Interviewer: Let's start with the chemistry. The target is a copper(I)-binding protein from Vibrionaceae, and the binder is a nanobody. What makes this site hard?

Designer: It is a mixed surface. Strands offer methionines, histidines and a phenylalanine, so there is grease to cover but also polar rings that want partners. Around them run loops rich in proline, glycine and alanine, with little side chain to hold, so backbone hydrogen bonds matter there. A few charges are scattered through it. Everything we discuss, shapes and outcomes alike, is computed by a model judging the interface; nothing here has been measured.

Interviewer: Here are the sequences, with residues numbered straight along each chain, not by an antibody scheme.
Target: MTSFKSFVAAIAFMVAPFVHAHGEFFIHDAYARATAPGAPNSAAFMVIDNQSKVLKRVVSASTPAAKRVELHEHAMVDGMMEMRQIAQILVPKGEQVTLKPGGLHVMLFDLTQPLKVGEHISLTLNTADGHSLTKKIPVKSVMAGMKHHGKEMHANHE
Starting nanobody: EVQLAESGGGLVEPGGSLRLSCAASGRIGVIEAMGWGRQAPGKQRELVATIFFDGSTKYVDSVKGRFTISRDNAKNTVYLQMNSLKPEDTAVYYCNALGWGGSGPSENSWGQGTQVTVSS

The predicted pose of the binder on its target:
Amino acid sequence: MTSFKSFVAAIAFMVAPFVHAHGEFFIHDAYARATAPGAPNSAAFMVIDNQSKVLKRVVSASTPAAKRVELHEHAMVDGMMEMRQIAQILVPKGEQVTLKPGGLHVMLFDLTQPLKVGEHISLTLNTADGHSLTKKIPVKSVMAGMKHHGKEMHANHE
Amino acid sequence: EVQLAESGGGLVEPGGSLRLSCAASGRIGVIEAMGWGRQAPGKQRELVATIFFDGSTKYVDSVKGRFTISRDNAKNTVYLQMNSLKPEDTAVYYCNALGWGGSGPSENSWGQGTQVTVSS
Repeated sequence: MTSFKSFVAAIAFMVAPFVHAHGEFFIHDAYARATAPGAPNSAAFMVIDNQSKVLKRVVSASTPAAKRVELHEHAMVDGMMEMRQIAQILVPKGEQVTLKPGGLHVMLFDLTQPLKVGEHISLTLNTADGHSLTKKIPVKSVMAGMKHHGKEMHANHE
Repeated sequence: EVQLAESGGGLVEPGGSLRLSCAASGRIGVIEAMGWGRQAPGKQRELVATIFFDGSTKYVDSVKGRFTISRDNAKNTVYLQMNSLKPEDTAVYYCNALGWGGSGPSENSWGQGTQVTVSS
């Protein structure tokens, strides 16, 4: 009985690193852009949060809402902004990467139906290590920021 | 197809101000960003200010603090407020829209251009 406390202390010490090692990968603040009538494509935006201890590489995405999904970025080519497909999004250990207009984004090509404000779509991100993360994300209409005055949260359906 | 109509160019003295306007029409729901490019004599056209559909903006360093891009969603119009104008701002200014067209890559649309001349 006297050596039990030493053995328990060793067990507790071994367990603590695993409890603090959060190997999880999260999506925050995600949305898809609502489509205008006749628009065949849209995009999704989010914060990708890597709380794990290893680099994560998002290599593909999918959704039932679109026939083709691609990872994209903006690039300046000869003084003009272009959108181009990229093979992956790197998310360093313990860091966040923001997908936003004018930066990294997820393109949704050939939508199966129009995306309407107040709806949700299911979006899956796939990492190179074989894991998948699926989240239902809201469809939003985005307002211009120039008129924000006495700002309230876009709480319910925007 | 997006069509762009610019206005507001002119002749102004150094230190002066101008406001450019650009009205968008057609398939405006596919527009991801609108902006302004400029082409000075003998130079390539360069984007100087961009506003994205979420209201965020980007500027080239040479115009930061002097130029402000804004959007009126009700009118589908973007504006470029140009303050503290310098002779090096002399150029033809073109409205630009970046969007997703059919099945291909991104598509840039340009207006006809409006002349801005800053001369002492």

Designer: On the target, the strands contribute R33, F45, H72, H74, M80 to M83, H105, M107 and F109, and the loops include A39, P101, G102 and V142. In the starting design, CDR2 residues F52 and F53 lie over P101 and its surroundings, while CDR3 residues L98, W100 and S106 cover the methionines. E32 in CDR1 hydrogen-bonds to target H74.

Interviewer: The starting design is the first incumbent, then. Take S103F, in CDR3. Is that mutant better, worse or a tie?

Designer: Worse, by prediction, so the incumbent stays. S103 only comes near target R68, so there is little contact to lose. The model gives no dependable placement for F103, and the contacts don't explain the result. A large, greasy side chain without a clear partner may simply be a burden.

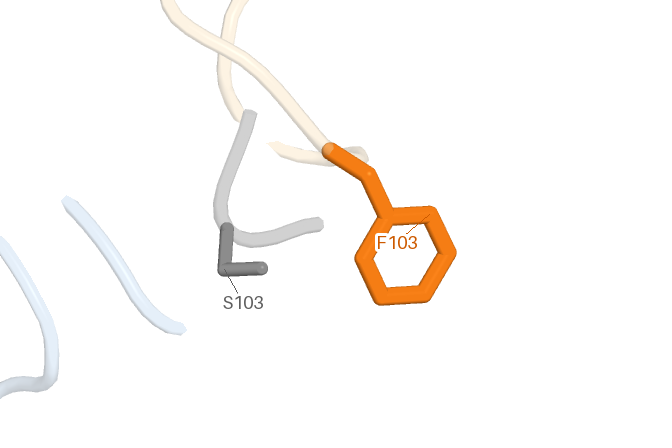
Close-up of S103F laid onto the earlier pose, with the old side chain in gray, the new one in orange and the target in blue; no target residue is close enough to be drawn. Throughout, dashed lines are the polar contacts of just the one model drawn; only those that persist from model to model count as bonds in the text.

Interviewer: Further along CDR3 is S106. If the binder carried S106I, would its binding get stronger?

Designer: No, it is predicted to weaken, and by a lot. The incumbent is unchanged. The S106 side chain hydrogen-bonds to the backbone of target M83 and also touches that residue. Isoleucine has no polar group to make such a bond, which probably accounts for much of the loss, though the mutant's own pose is too uncertain to read.

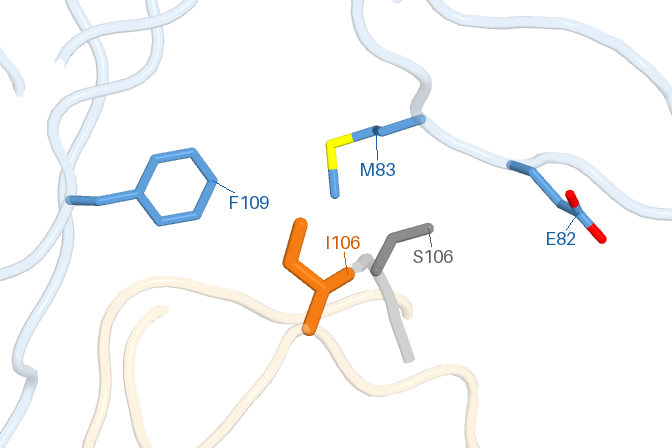
Close-up of S106I laid onto the earlier pose, with target residues E82, M83 and F109.

Interviewer: Now two mutations together: E32N in CDR1 and W100Y in CDR3. Would you expect them to help the binder engage the target?

Designer: Yes, the pair is predicted to help, and this mutant becomes the incumbent. E32 gives up its hydrogen bond to target H74, and N32 sits only loosely near R33 and M83. Y100 covers M83 and M107 just as W100 did. So the contact list shows a loss and no gain, and doesn't explain the improvement. Nor can we say which mutation deserves the credit.

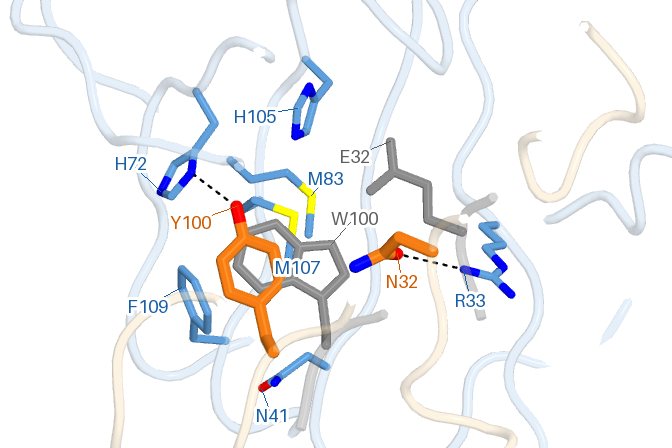
Close-up of E32N and W100Y, with target residues R33, N41, H72, M83, H105, M107 and F109.

Interviewer: Next, G29A in CDR1 with F53I in CDR2. Is that a stronger binder than the incumbent, or a weaker one?

Designer: A weaker one, according to the model, so neither mutation is kept. A29 merely comes near P37 and A39, where G29 had no steady contact. F53 lies against R33, F45 and P101. I53 keeps all three, adds V142 and gains a backbone hydrogen bond with A144, while framework L47 loses its backbone bond with G79. On paper that looks like a fair trade. What I53 lacks is an aromatic ring to set against R33 and P101, and that may be the cost.

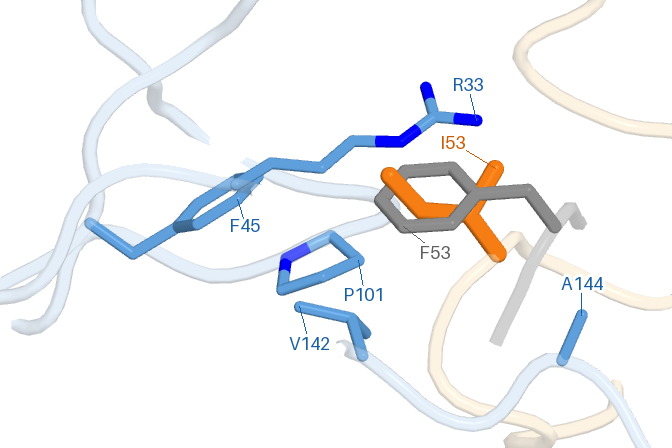
Close-up of F53I, with target residues R33, F45, P101, V142 and A144.

Interviewer: The same CDR2 position again, with a different residue: F53W, joined by I28T in CDR1. How would you describe the impact on binding?

Designer: Positive, most likely, and the pair is carried forward. T28 has no steady target contact, and neither did I28. W53 keeps R33 and P101 and reaches Y31, S141 and V142, though it drops F45. The neighbouring F52 now touches M81. A wider aromatic surface is a plausible reason for the gain, but I28T came along with it, so that isn't isolated. L47 loses its bond with G79 here too, so that loss alone doesn't doom a design.

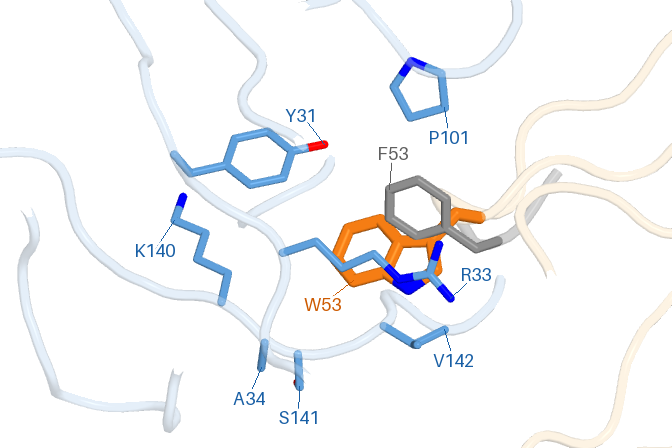
Close-up of F53W, with target residues Y31, R33, A34, P101, K140, S141 and V142.

Interviewer: Then a single mutation in CDR3, P105K. Does it strengthen the binding?

Designer: Yes, the predicted binding is stronger, and P105K joins the incumbent. Neither P105 nor K105 has a steady contact of its own. The changes are next door: binder Y100 now hydrogen-bonds to target H105, and S106 touches E82. The benefit therefore looks indirect, perhaps through how the loop settles once the proline is gone.

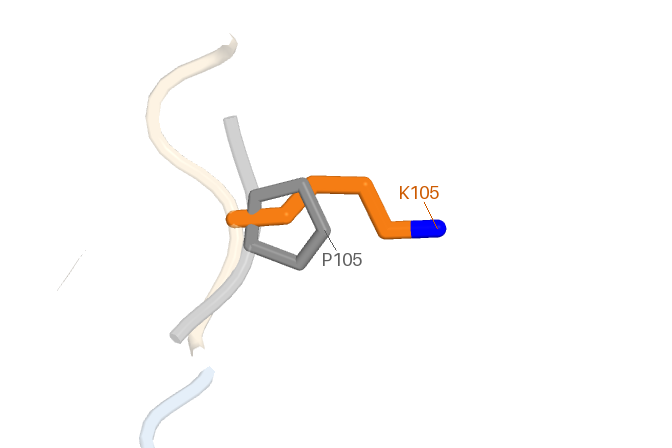
Close-up of P105K; no target residue is close enough to be drawn.

Interviewer: Three at once: G29Q and A33S in CDR1, and G55L in CDR2. Better, worse or a tie?

Designer: Better, as modelled, and all three are kept. Q29 lies against A39, where G29 only came close. L55 covers V142, a contact G55 didn't make, and a greasy side chain on a valine is a natural match. S33, like A33, has no steady contact. Two contacts go: F52 with H74, and S106 with E82. The new contacts at 29 and 55 probably outweigh them, but the three mutations can't be separated.

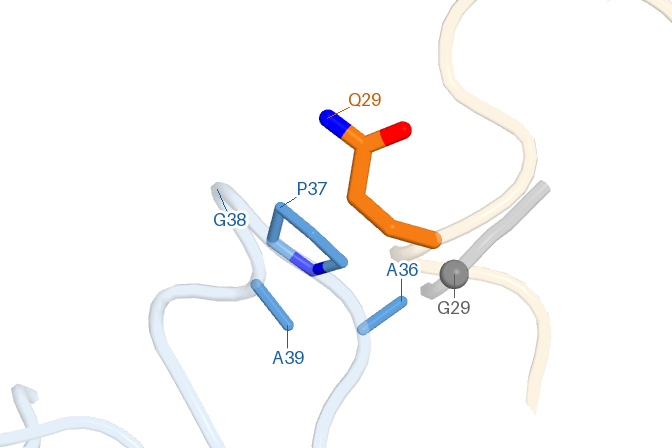
Close-up of G29Q, with target residues A36, P37, G38 and A39.

Interviewer: Back to CDR3 and position 100, with Y100R. Would binding get stronger?

Designer: No, a large loss is predicted, and the incumbent stands. Y100 is now a hub: it hydrogen-bonds to H72 and H105 and packs against H72, M83, M107 and F109. R100 keeps both hydrogen bonds and the two methionines but no longer packs on H72 or F109. Nearby, N32 gains a bond to H74 and L55 touches M146, while Q29 loses A39 and W53 loses S141. Swapping a neutral ring for a charged chain in this greasy, histidine-lined patch is the likely problem.

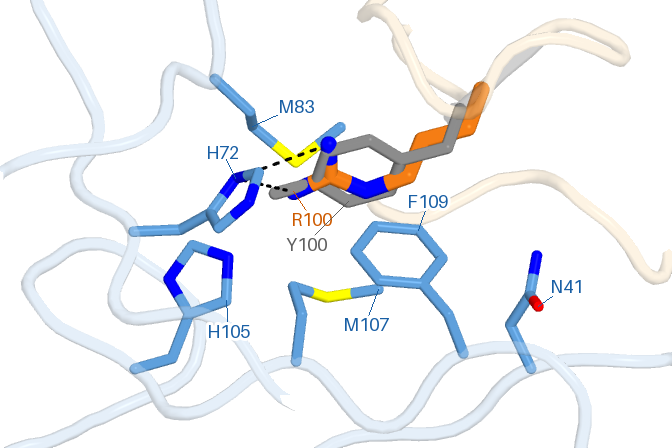
Close-up of Y100R, with target residues N41, H72, M83, H105, M107 and F109.

Interviewer: Another triple: Q29F in CDR1, with F52P and L55G in CDR2. Should it help the binder engage the target?

Designer: No, it is expected to hinder engagement badly, and the incumbent is kept. The starting contacts are Q29 on A39, F52 on M81, P101 and G102, and L55 on V142. The mutant has no pose firm enough to say what replaces them. F52P and L55G both remove greasy surface, which fits the result, but the blame can't be divided.

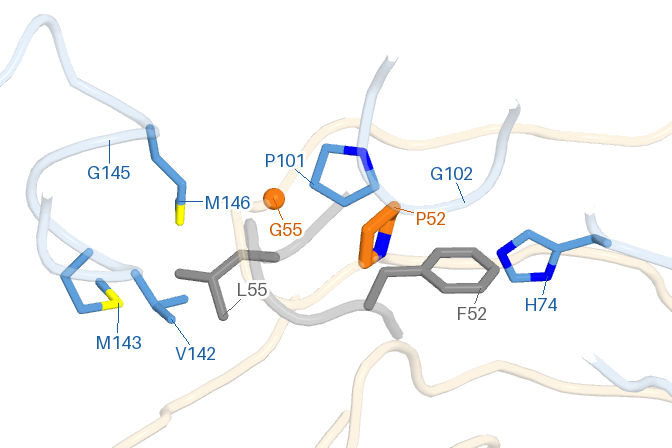
Close-up of F52P and L55G, with target residues H74, P101, G102, V142, M143, G145 and M146.

Interviewer: T50G in CDR2 with Y100G in CDR3. A stronger binder than the incumbent, or a weaker one?

Designer: A much weaker one, by prediction, and it is dropped. T50 only skirts M81, whereas Y100 carries two hydrogen bonds and packs on four target residues. Glycine has no side chain to do any of that, so Y100G is the likelier culprit. The pair wasn't split, though, and the mutant's pose is unreliable.

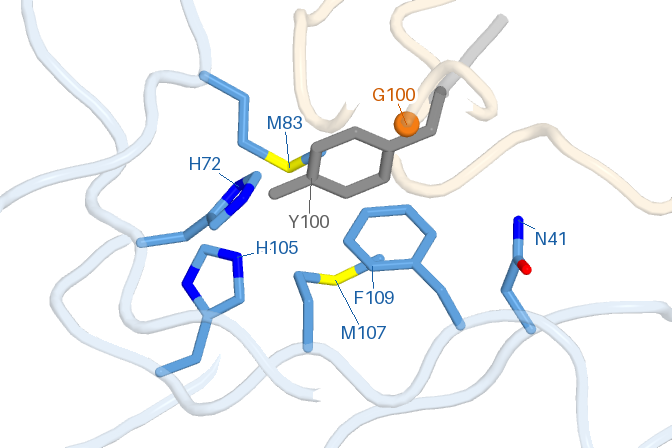
Close-up of Y100G, with target residues N41, H72, M83, H105, M107 and F109.

Interviewer: F52Y in CDR2 adds just a hydroxyl, and G104A in CDR3 just a methyl. What is their impact on binding?

Designer: Negative, most likely, and strongly so; the incumbent is unchanged. Y52 keeps P101 and G102 but loses M81. A104 packs on F109, where G104 was only nearby, and N108 picks up M80, while W53 lets go of S141. One inference is that the added hydroxyl suits the greasy M81 poorly, but G104A could share the blame.

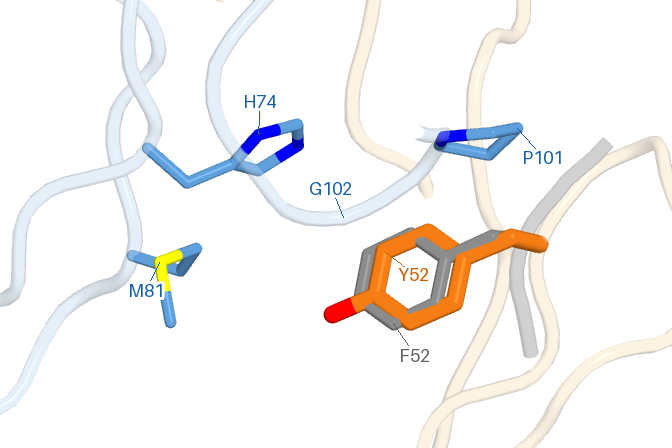
Close-up of F52Y, with target residues H74, M81, P101 and G102.

Interviewer: Two CDR3 mutations now, L98Q and Y100L. Do they strengthen the binding?

Designer: No, the predicted binding is far weaker, and neither is kept. L98 covers M81 and M83, which a polar glutamine should suit less well. Y100L keeps a greasy side chain but gives up the ring and any chance of hydrogen-bonding to H72 and H105. Either could hurt, and the mutant's pose isn't trustworthy enough to tell which does more.

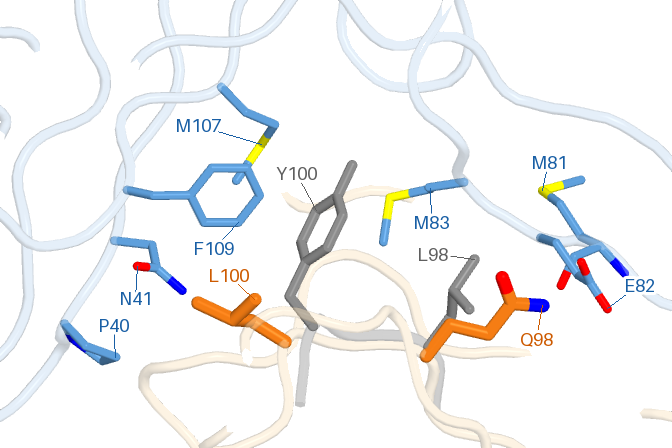
Close-up of L98Q and Y100L laid onto the earlier pose, with target residues P40, N41, M81, E82, M83, M107 and F109.

Interviewer: Y100W puts back the tryptophan of the starting design, here along with L55G in CDR2. Better, worse or a tie?

Designer: Much worse, in the model's view, so the incumbent holds. W100 still packs on H72, M83, M107 and F109, but both hydrogen bonds to the histidines are gone. G55 also loses V142. Lost polar pairing at 100 and lost greasy contact at 55 are both reasonable explanations, and the two stay entangled.

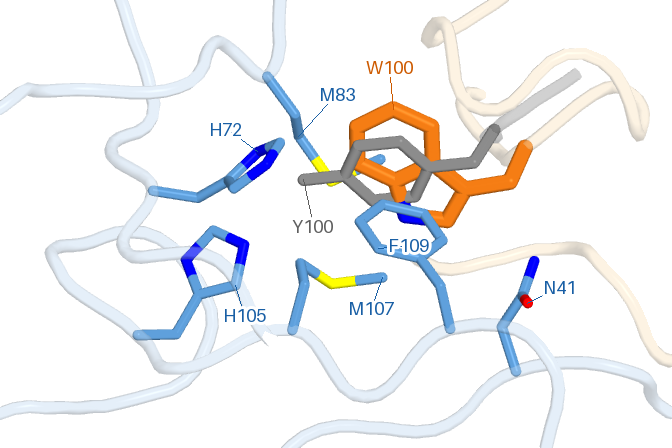
Close-up of Y100W, with target residues N41, H72, M83, H105, M107 and F109.

Interviewer: If the binder carried D54S in CDR2 and S106K in CDR3, would binding get stronger?

Designer: No, it is predicted to weaken severely, and the incumbent remains. D54 rests against P101, and S106 has its hydrogen bond to the backbone of M83. No dependable pose shows what S54 and K106 do instead. A long, charged lysine in place of a small serine beside M83 is a likely source of trouble, though D54S may add to it.

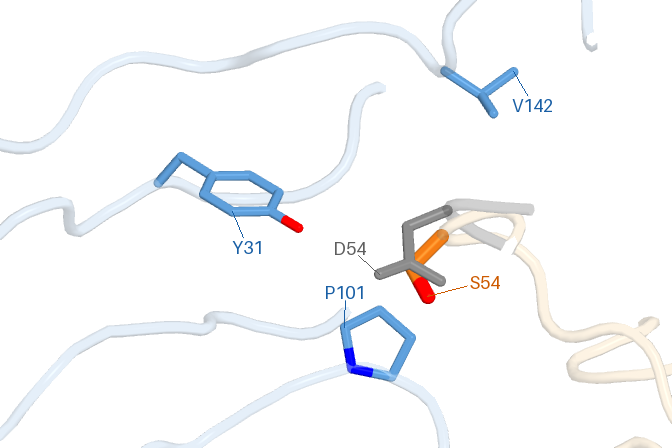
Close-up of D54S laid onto the earlier pose, with target residues Y31, P101 and V142.

Interviewer: D54N and L55P, neighbours in CDR2. Would you expect them to help?

Designer: No, they should hinder engagement, and the predicted drop is large. The incumbent stays. N54 still touches P101, but P55 has no steady contact, so V142 is uncovered. I31 also loses its backbone hydrogen bond to R33, and W53 loses S141. Losing the leucine's greasy surface probably matters, though removing the charge at 54 can't be ruled out.

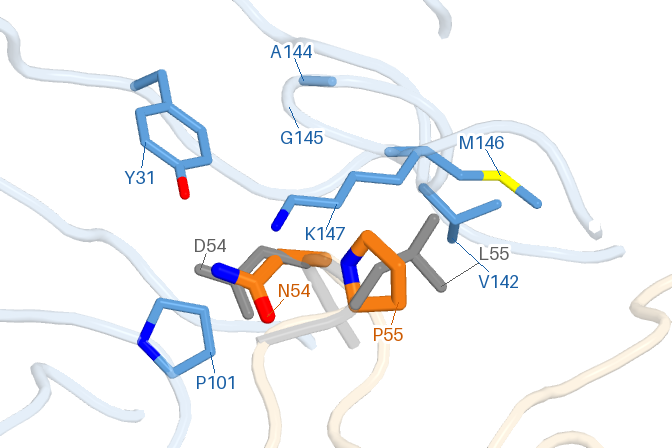
Close-up of D54N and L55P, with target residues Y31, P101, V142, A144, G145, M146 and K147.

Interviewer: F52P and W53F in CDR2, plus Y100M in CDR3. Stronger than the incumbent, or weaker?

Designer: Far weaker, as predicted, and none of the three is retained. They hit three busy positions: F52 on M81, P101 and G102; W53 on Y31, R33, F45, S141 and V142; and Y100 with its histidine bonds. Two of the three lose their aromatic ring and the third gets a smaller one, which fits the drop. The pose is too unsure to rank them.

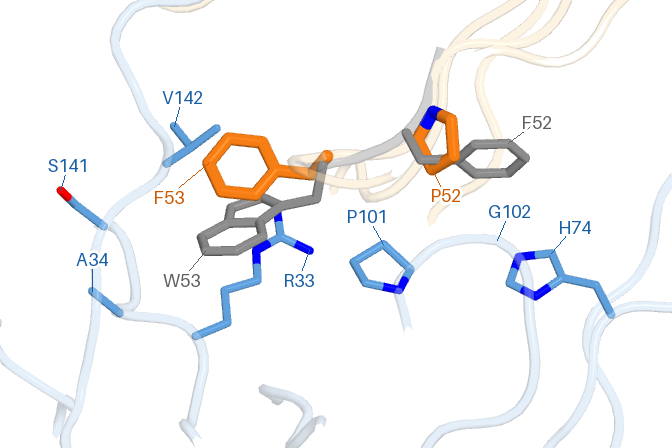
Close-up of F52P and W53F laid onto the earlier pose, with target residues R33, A34, H74, P101, G102, S141 and V142.

Interviewer: And N32L in CDR1, by itself. What is its impact?

Designer: Negative, most likely, and large, so the incumbent stays. N32 packs on M83. L32 touches more, namely H74, M83 and H105, and there are new contacts elsewhere: V30 on N41, D54 on M146 and L98 on E82. Yet the whole pose shifts. A greasy leucine beside two histidines is a poor polarity match, which may be why extra contacts don't pay.

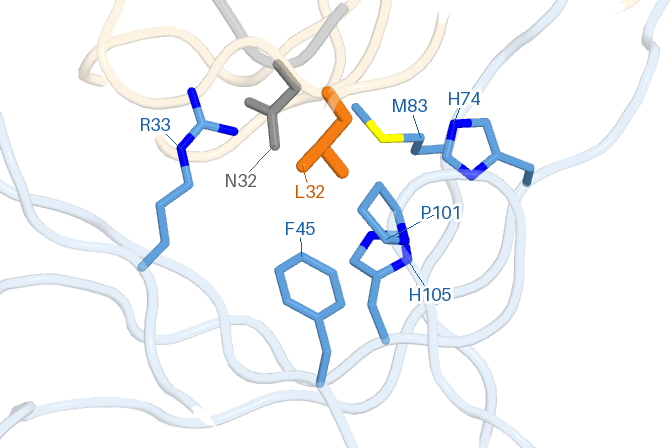
Close-up of N32L, with target residues R33, F45, H74, M83, P101 and H105.

Interviewer: So which design ends up on top?

Designer: The one that combines I28T, G29Q, E32N, A33S, F53W, G55L, W100Y and P105K. It is predicted to bind far better than the starting design, with a confidently modelled interface, though whether it really binds is unknown.
Best design: EVQLAESGGGLVEPGGSLRLSCAASGRTQVINSMGWGRQAPGKQRELVATIFWDLSTKYVDSVKGRFTISRDNAKNTVYLQMNSLKPEDTAVYYCNALGYGGSGKSENSWGQGTQVTVSS

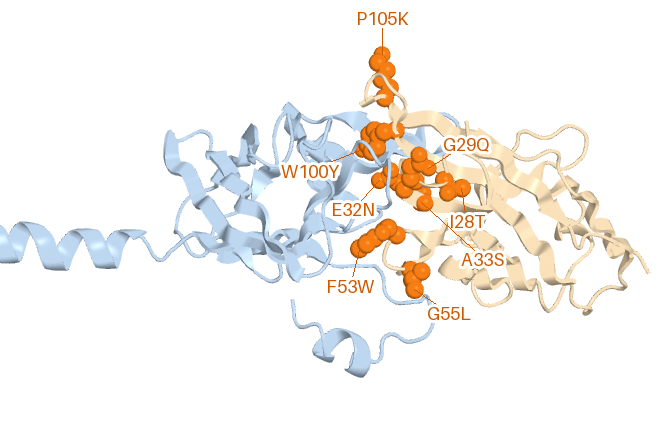
The whole final complex, with the target in pale blue, the binder in pale orange and the side chains that differ from the start as orange spheres.

Interviewer: What does this target want from a binder?

Designer: The predictions favor a tyrosine at 100 above all. It pairs a ring for M83, M107 and F109 with hydrogen bonds to H72 and H105. Arginine, tested alone, fares far worse, and glycine, leucine, tryptophan and methionine all fail in company with other mutations.

Position 106 favors a small polar side chain that can bond to the backbone of M83. Isoleucine alone is much worse, and lysine fails alongside D54S. Greasy L98 suits M81 and M83, though its only replacement, glutamine, came with Y100L.

In CDR2, F52 fits M81, P101 and G102, and both tyrosine and proline there appear only in losing combinations. Position 53 favors a broad aromatic, best as tryptophan, across R33, P101 and V142. Position 55 favors leucine on V142, since glycine and proline do worse, again never alone. D54 is best left as it is, with the same caution.

In CDR1, asparagine at 32 is favored over leucine, and glutamine at 29 gives A39 a neighbour. Lysine at 105 helps without touching the target at all.

What to avoid is charge or lost aromaticity at 100, grease where a polar group is working, and trust in contact counts alone: N32L gains contacts and is still predicted to bind far worse.